# Shaping a helical minibinder against MsrB

The surface this binder covers on peptide methionine sulfoxide reductase MsrB, from Pseudomonadota, is made largely of loops around a few strands, with a helix at one edge. It mixes aromatic rings with charged side chains and exposed backbone. The binder, 65 residues long, starts out lying across it with its first helix.

Target sequence: MHTKTPTKTARSDAEWRAQLTAEQYYVTRQHGTEQAFTGPNWDQKAPGLYRCVCCRQALFRSETKFESGTGWPSFCQPVAPETVSEHKDRSFFMVRIEIRCAGCEAHLGHVFKDGPEPTGKRYCMNGTAMTFEPD

Starting binder: MEFEITKKEIKQFLYSIQMENSSVYFKLKKAKGKFFSAEDLKKLRKFYIKFNKAIRDMIEFLDEQ

The two are predicted to dock like this:
């Protein structure tokens, strides 16, 4: 018996465009940022799980979400450190740390070091890059 | 002779500025008055709010075009 080990999701650009809405594609595949207070789930308070909209990998739990007042959904840590990757971003002469989904390299948002305990981190994510699964 | 920029490009820049500046706002909300009085911090937060309003007004103007 042979079972295929789950792998990172690899899809062509055309396949992503067919799977995603235009906004989801722009944010996750073209590194777009949604306007504050306009995306989904910035004000979501229900218990549940946030998954990558592209590959469905679990990214954040509601228990790590906090009210930041920024208009983007904010988390103090992912479900596990390896589910996201950090990339230095020097766009617009700003130095930021970009967060991508480790499963499919979708752009998710940025992380800041001004967050609450226990981690001191604020993962400032585009709500458009994730789906919410209520418990 | 023309420099062309799209509305989408300008709006992305403005959204990115708002996201980066959220760090300043978050820190001002949590600030303790080591170098600034409580009154100074209140004034700084008001200036920050005005700054974000100017950005929102620019976005609204672009949406009307």

Every structure and binding outcome here comes from computation, not from experiment. Each round edits the best design so far and is compared with it, and edited positions always belong to the binder.

## Along the first helix

Round 1 changes Y to F at position 25, where the tyrosine has no consistent contact with the target. The variant ranks lower, and the model cannot place it reliably. Only a hydroxyl has gone, and the contacts do not explain why that matters.

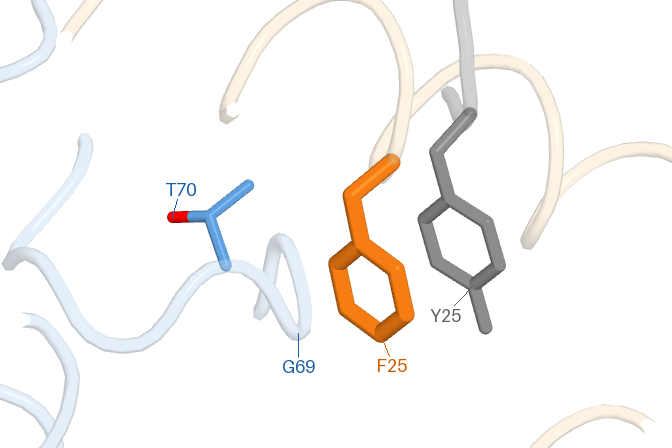
Y to F at position 25 near target G69 and T70, with the old side chain gray, the new one orange and target residues blue. The close-ups each come from a single predicted structure, whose polar contacts are dashed; the text goes by what most predictions agree on, which may be fewer bonds.

Round 2 pairs K to W at position 8 with K to V at position 30. Binder K8 rests against target Y26, while K30 just grazes target D114 and G115. Together the edits are expected to reduce affinity, and the binding arrangement becomes uncertain. The bulky ring or the loss of either flexible, charged lysine could be responsible.

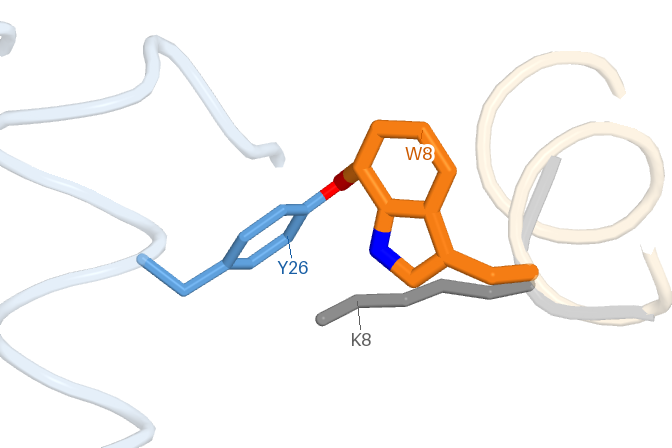
K to W at position 8, with target Y26.

In round 3, the edits are M to T at position 19 and S to N at position 23. The methionine nestles among target W72, H110, F112 and C124, and the serine touches target F112 and hydrogen-bonds to D114. This pair ranks lower, with no trustworthy model of the complex. Threonine may be too short for the pocket, or asparagine too large for the serine's place.

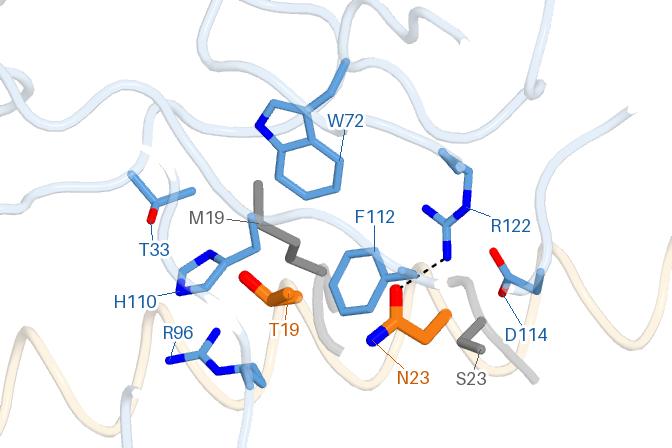
M to T at position 19 and S to N at position 23, with target residues including W72, H110, F112 and D114.

Round 4 combines S to D at position 23 with K to L at position 27. Binder S23 has its bond to target D114 and its contact with F112, and K27 brushes that same aspartate. Predicted affinity falls, and the binder's placement is unclear. Adding a negative charge and removing a positive one beside an acid is plausibly unfavorable, though the two effects cannot be separated.

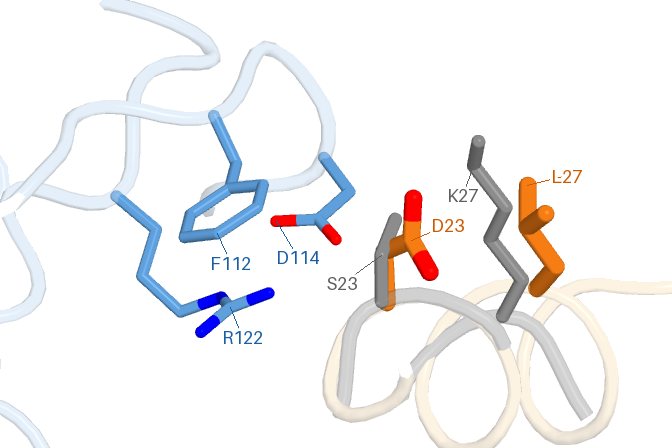
S to D at position 23 and K to L at position 27, with target F112, D114 and R122.

Round 5 makes Q to Y at position 18 and F to D at position 26. The glutamine lightly touches target W72, and the phenylalanine lies against target F66, S68 and D114. The result ranks far lower and has no dependable docking. Trading a hydrophobic ring for an acid next to target D114 is one suspect, but the new tyrosine could also be in the way.

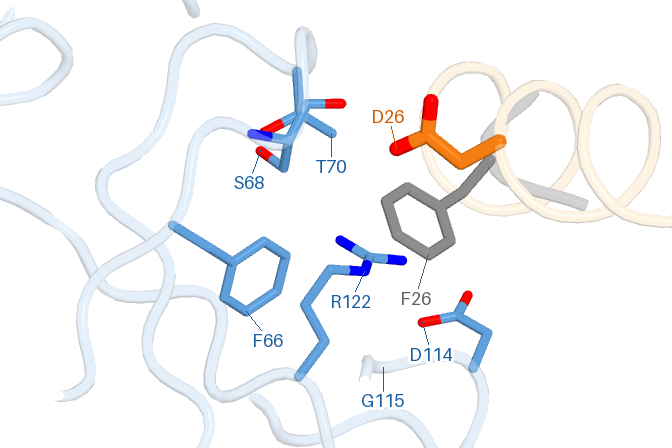
F to D at position 26, overlaid on the earlier design's pose, with target residues including F66, S68 and D114.

## The target's strands and neighboring loops

Round 6 tries E to F at position 20, where the glutamate leans on target M94 and R96. The ranking is essentially unchanged, so the edit is not kept. Phenylalanine touches the same residues, and binder K30 picks up a hydrogen bond to the backbone of target D114. This position apparently does not depend on a negative charge.

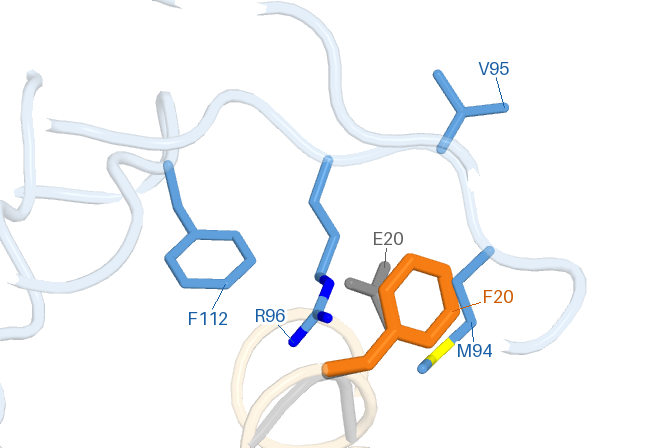
E to F at position 20, with target M94, V95, R96 and F112.

Round 7 joins M to G at position 19 with E to Y at position 20. These replace the methionine among target W72, H110, F112 and C124 and the glutamate against target M94 and R96. The variant is expected to reduce affinity, and no convincing complex emerges. Since position 20 tolerates a similar ring, glycine is the likelier cause, as it would empty the pocket and loosen the helix. It is not tested alone, however.

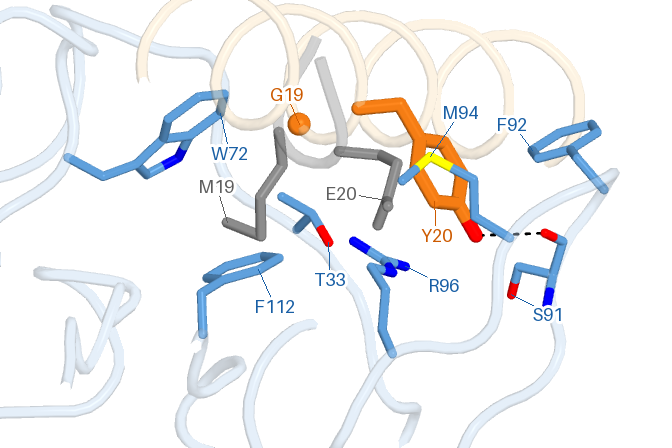
M to G at position 19 and E to Y at position 20, with target residues including W72, M94, R96 and F112.

Round 8 brings F to L at position 26 and D to K at position 40. The phenylalanine contacts target F66, S68 and D114, while the aspartate, in the second helix, has no regular target partner. This design ranks higher and becomes the best design so far, with both edits carried forward. Leucine now sits against target T70, D114 and R122, and the lysine makes no lasting contact. A smaller hydrophobic side chain may fit better here, but the charge reversal could contribute indirectly.

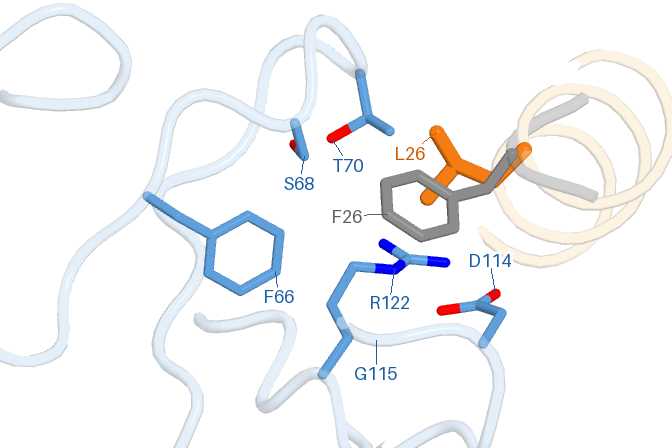
F to L at position 26, with target residues including F66, T70, D114 and R122.

Round 9 is M to E at position 19. In the current model, the methionine touches target T33, W72, H110, F112 and C124. The edit is expected to enhance affinity and is kept. Glutamate still lies against target W72, H110 and F112, and it adds a salt bridge to R96 and a hydrogen bond to H110. Binder S16 also gains a bond to target R96. The pocket seems to favor a side chain long enough to reach its polar groups, which threonine and glycine are not.

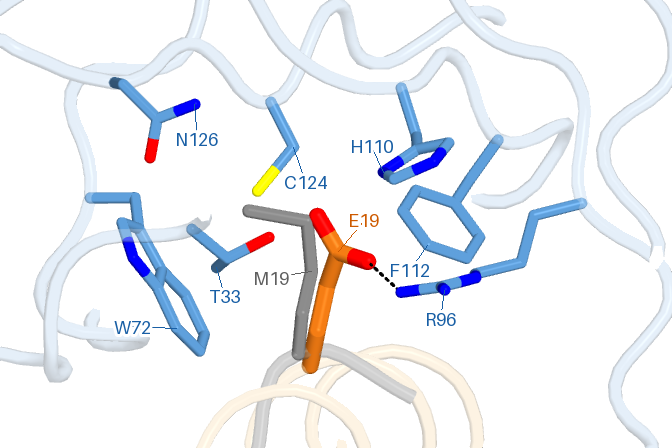
M to E at position 19, with target residues including W72, R96, H110 and F112.

Round 10 returns to Y to F at position 25, where the tyrosine now skims target S68. Again the edit ranks lower. Phenylalanine has no persistent target contact, and others disappear along the helix: binder Q12 with target F92, S16 with target M94, and the bond from Q18 to the backbone of target A36. The tyrosine may help set the binder's position, though how remains unclear.

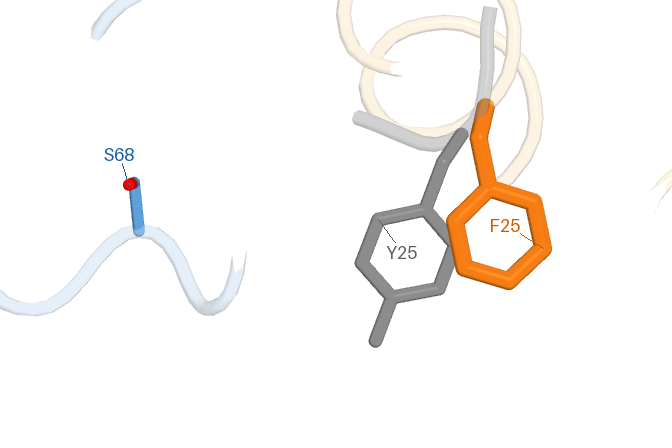
Y to F at position 25, with target S68.

Round 11 tests S to A at position 22, whose serine touches target T70 and hydrogen-bonds to R122. Affinity is predicted to drop. Alanine keeps the contact with target T70 but has no hydroxyl for the arginine, which may account for the loss in this design.

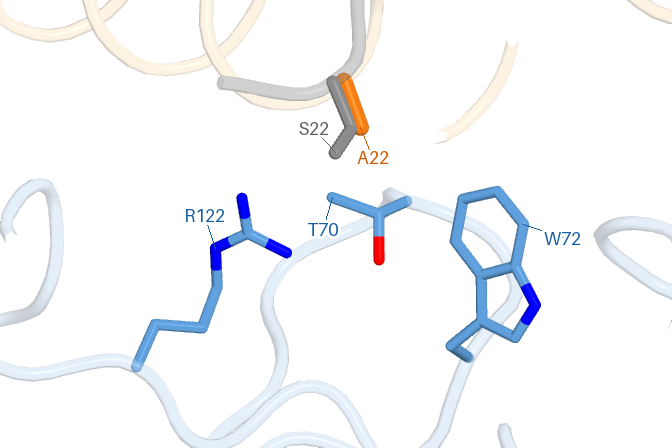
S to A at position 22, with target T70, W72 and R122.

## Around the target's G32 to F37 loop

Round 12 swaps Y to I at position 15, where the ring lies along target T33, E34 and Q35. The variant ranks higher and takes over as the best design so far. Isoleucine covers the same stretch, and the second helix gains contacts: binder Y48 and I49 meet target F37, and I59 meets target Q35. Binder S16 loses its bond to target R96. The smaller side chain probably lets the second helix settle closer to the loop.

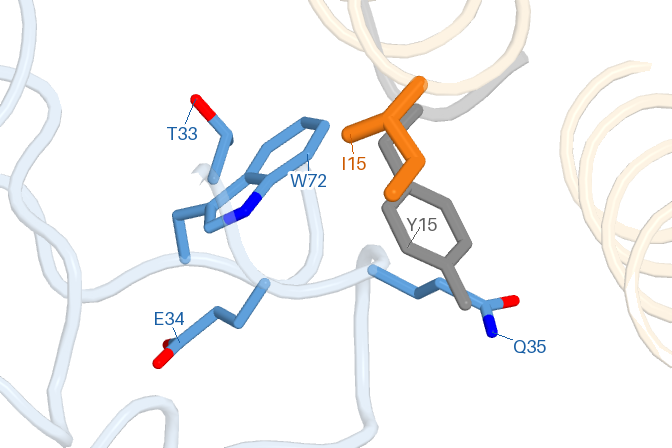
Y to I at position 15, with target T33, E34, Q35 and W72.

Round 13 couples Q to Y at position 12 with K to S at position 30. The glutamine touches target Y26, G32 and F92 and hydrogen-bonds to Y26 and the backbone of T33. The lysine bonds to the backbone of target G115. A large reduction in affinity is expected, and the model finds no reliable fit. The pair may remove polar anchors at both ends of the helix's footprint, but neither edit can be singled out.

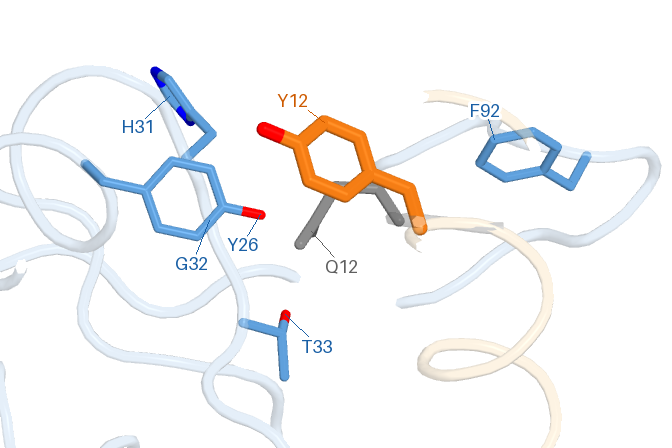
Q to Y at position 12, with target Y26, H31, G32, T33 and F92.

Round 14 changes R to N at position 56, where the arginine only grazes target Q35, A36 and F37. This edit ranks higher and is carried forward. Asparagine fits against target Q35 and hydrogen-bonds to both it and the backbone of A36. Binder N52 gains contact with target F37, while K27 loses contact with target D114. A short amide, able to donate and accept hydrogen bonds, seems better matched to this loop than a long arginine.

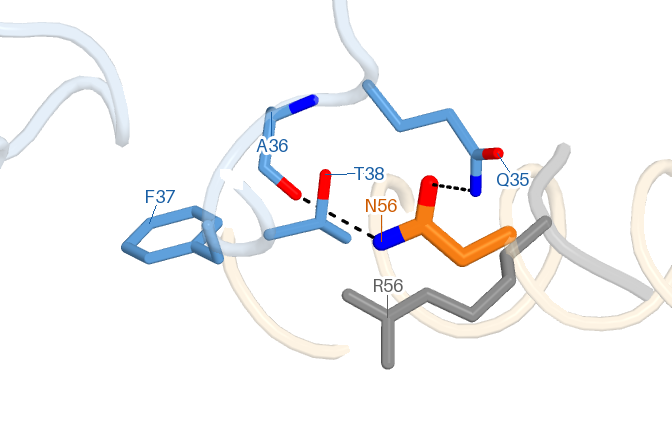
R to N at position 56, with target Q35, A36, F37 and T38.

## Beside target T70

Round 15 repeats S to A at position 22, with the serine still touching target T70 and bonded to R122. This time the design ranks about level, and the serine stays. Alanine again keeps only the contact with target T70. Binder Q12 gains a bond to target Y26 and E19 gains contact with target W72, while Q12 and S16 lose target F92 and E19 stops resting against target H110. The value of the serine's bond appears to depend on the rest of the interface.

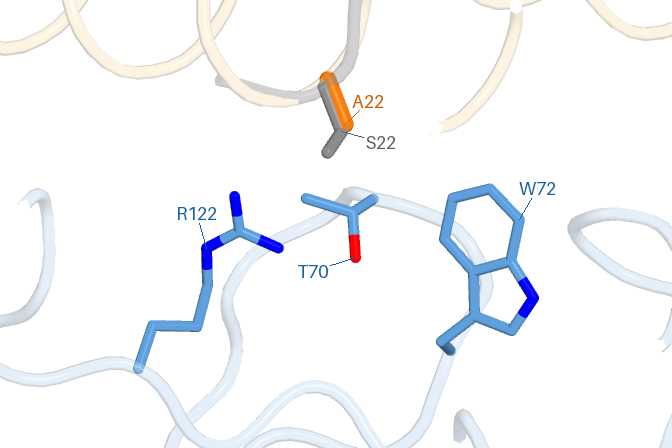
S to A at position 22, with target T70, W72 and R122.

Round 16 makes Y to W at position 48. The tyrosine lies against target F37 and T70 and hydrogen-bonds to the backbone of T70. The variant ranks much lower. Tryptophan only brushes target G69 and T70. Binder S22 loses its bond to target R122, and R45 loses its hold on target G69, although E19 gains contact with target W72. The larger ring, lacking the hydroxyl, probably cannot take the tyrosine's place and disturbs its neighbors.

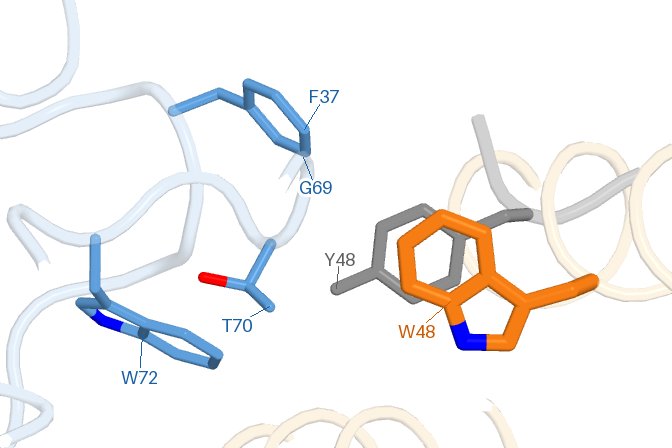
Y to W at position 48, with target F37, G69, T70 and W72.

## The whole interface

The best design overall comes from round 14. It carries Y to I at position 15, M to E at position 19, F to L at position 26, D to K at position 40 and R to N at position 56. It ranks far higher than the start, and its interface is predicted with confidence.

Final binder: MEFEITKKEIKQFLISIQEENSSVYLKLKKAKGKFFSAEKLKKLRKFYIKFNKAINDMIEFLDEQ

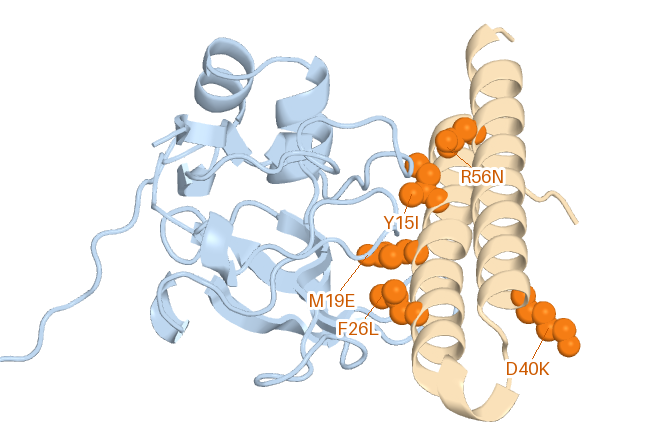
The final complex, with the target pale blue, the binder pale orange and side chains that differ from the start as orange spheres.

On the first helix, the predictions favor glutamate at position 19, reaching target R96 and H110, and a compact hydrophobic isoleucine at 15, along target T33 to Q35. Leucine at 26 also looks suitable, though it arrives with a second edit. Binder Q12, S23 and K30 supply hydrogen bonds worth preserving, on the evidence of paired edits. Serine at 22 helps in one setting and is dispensable in another, while position 20 accepts either glutamate or phenylalanine.

On the second helix, the predictions favor tyrosine at position 48, against target F37 and the backbone of T70, and a short amide at 56, facing target Q35 and A36. They argue against tryptophan at 48 and phenylalanine at 25. More tentatively, they discourage short side chains at 19, bulky rings at 8, 12 or 18, and acids at 23 or 26, beside target D114.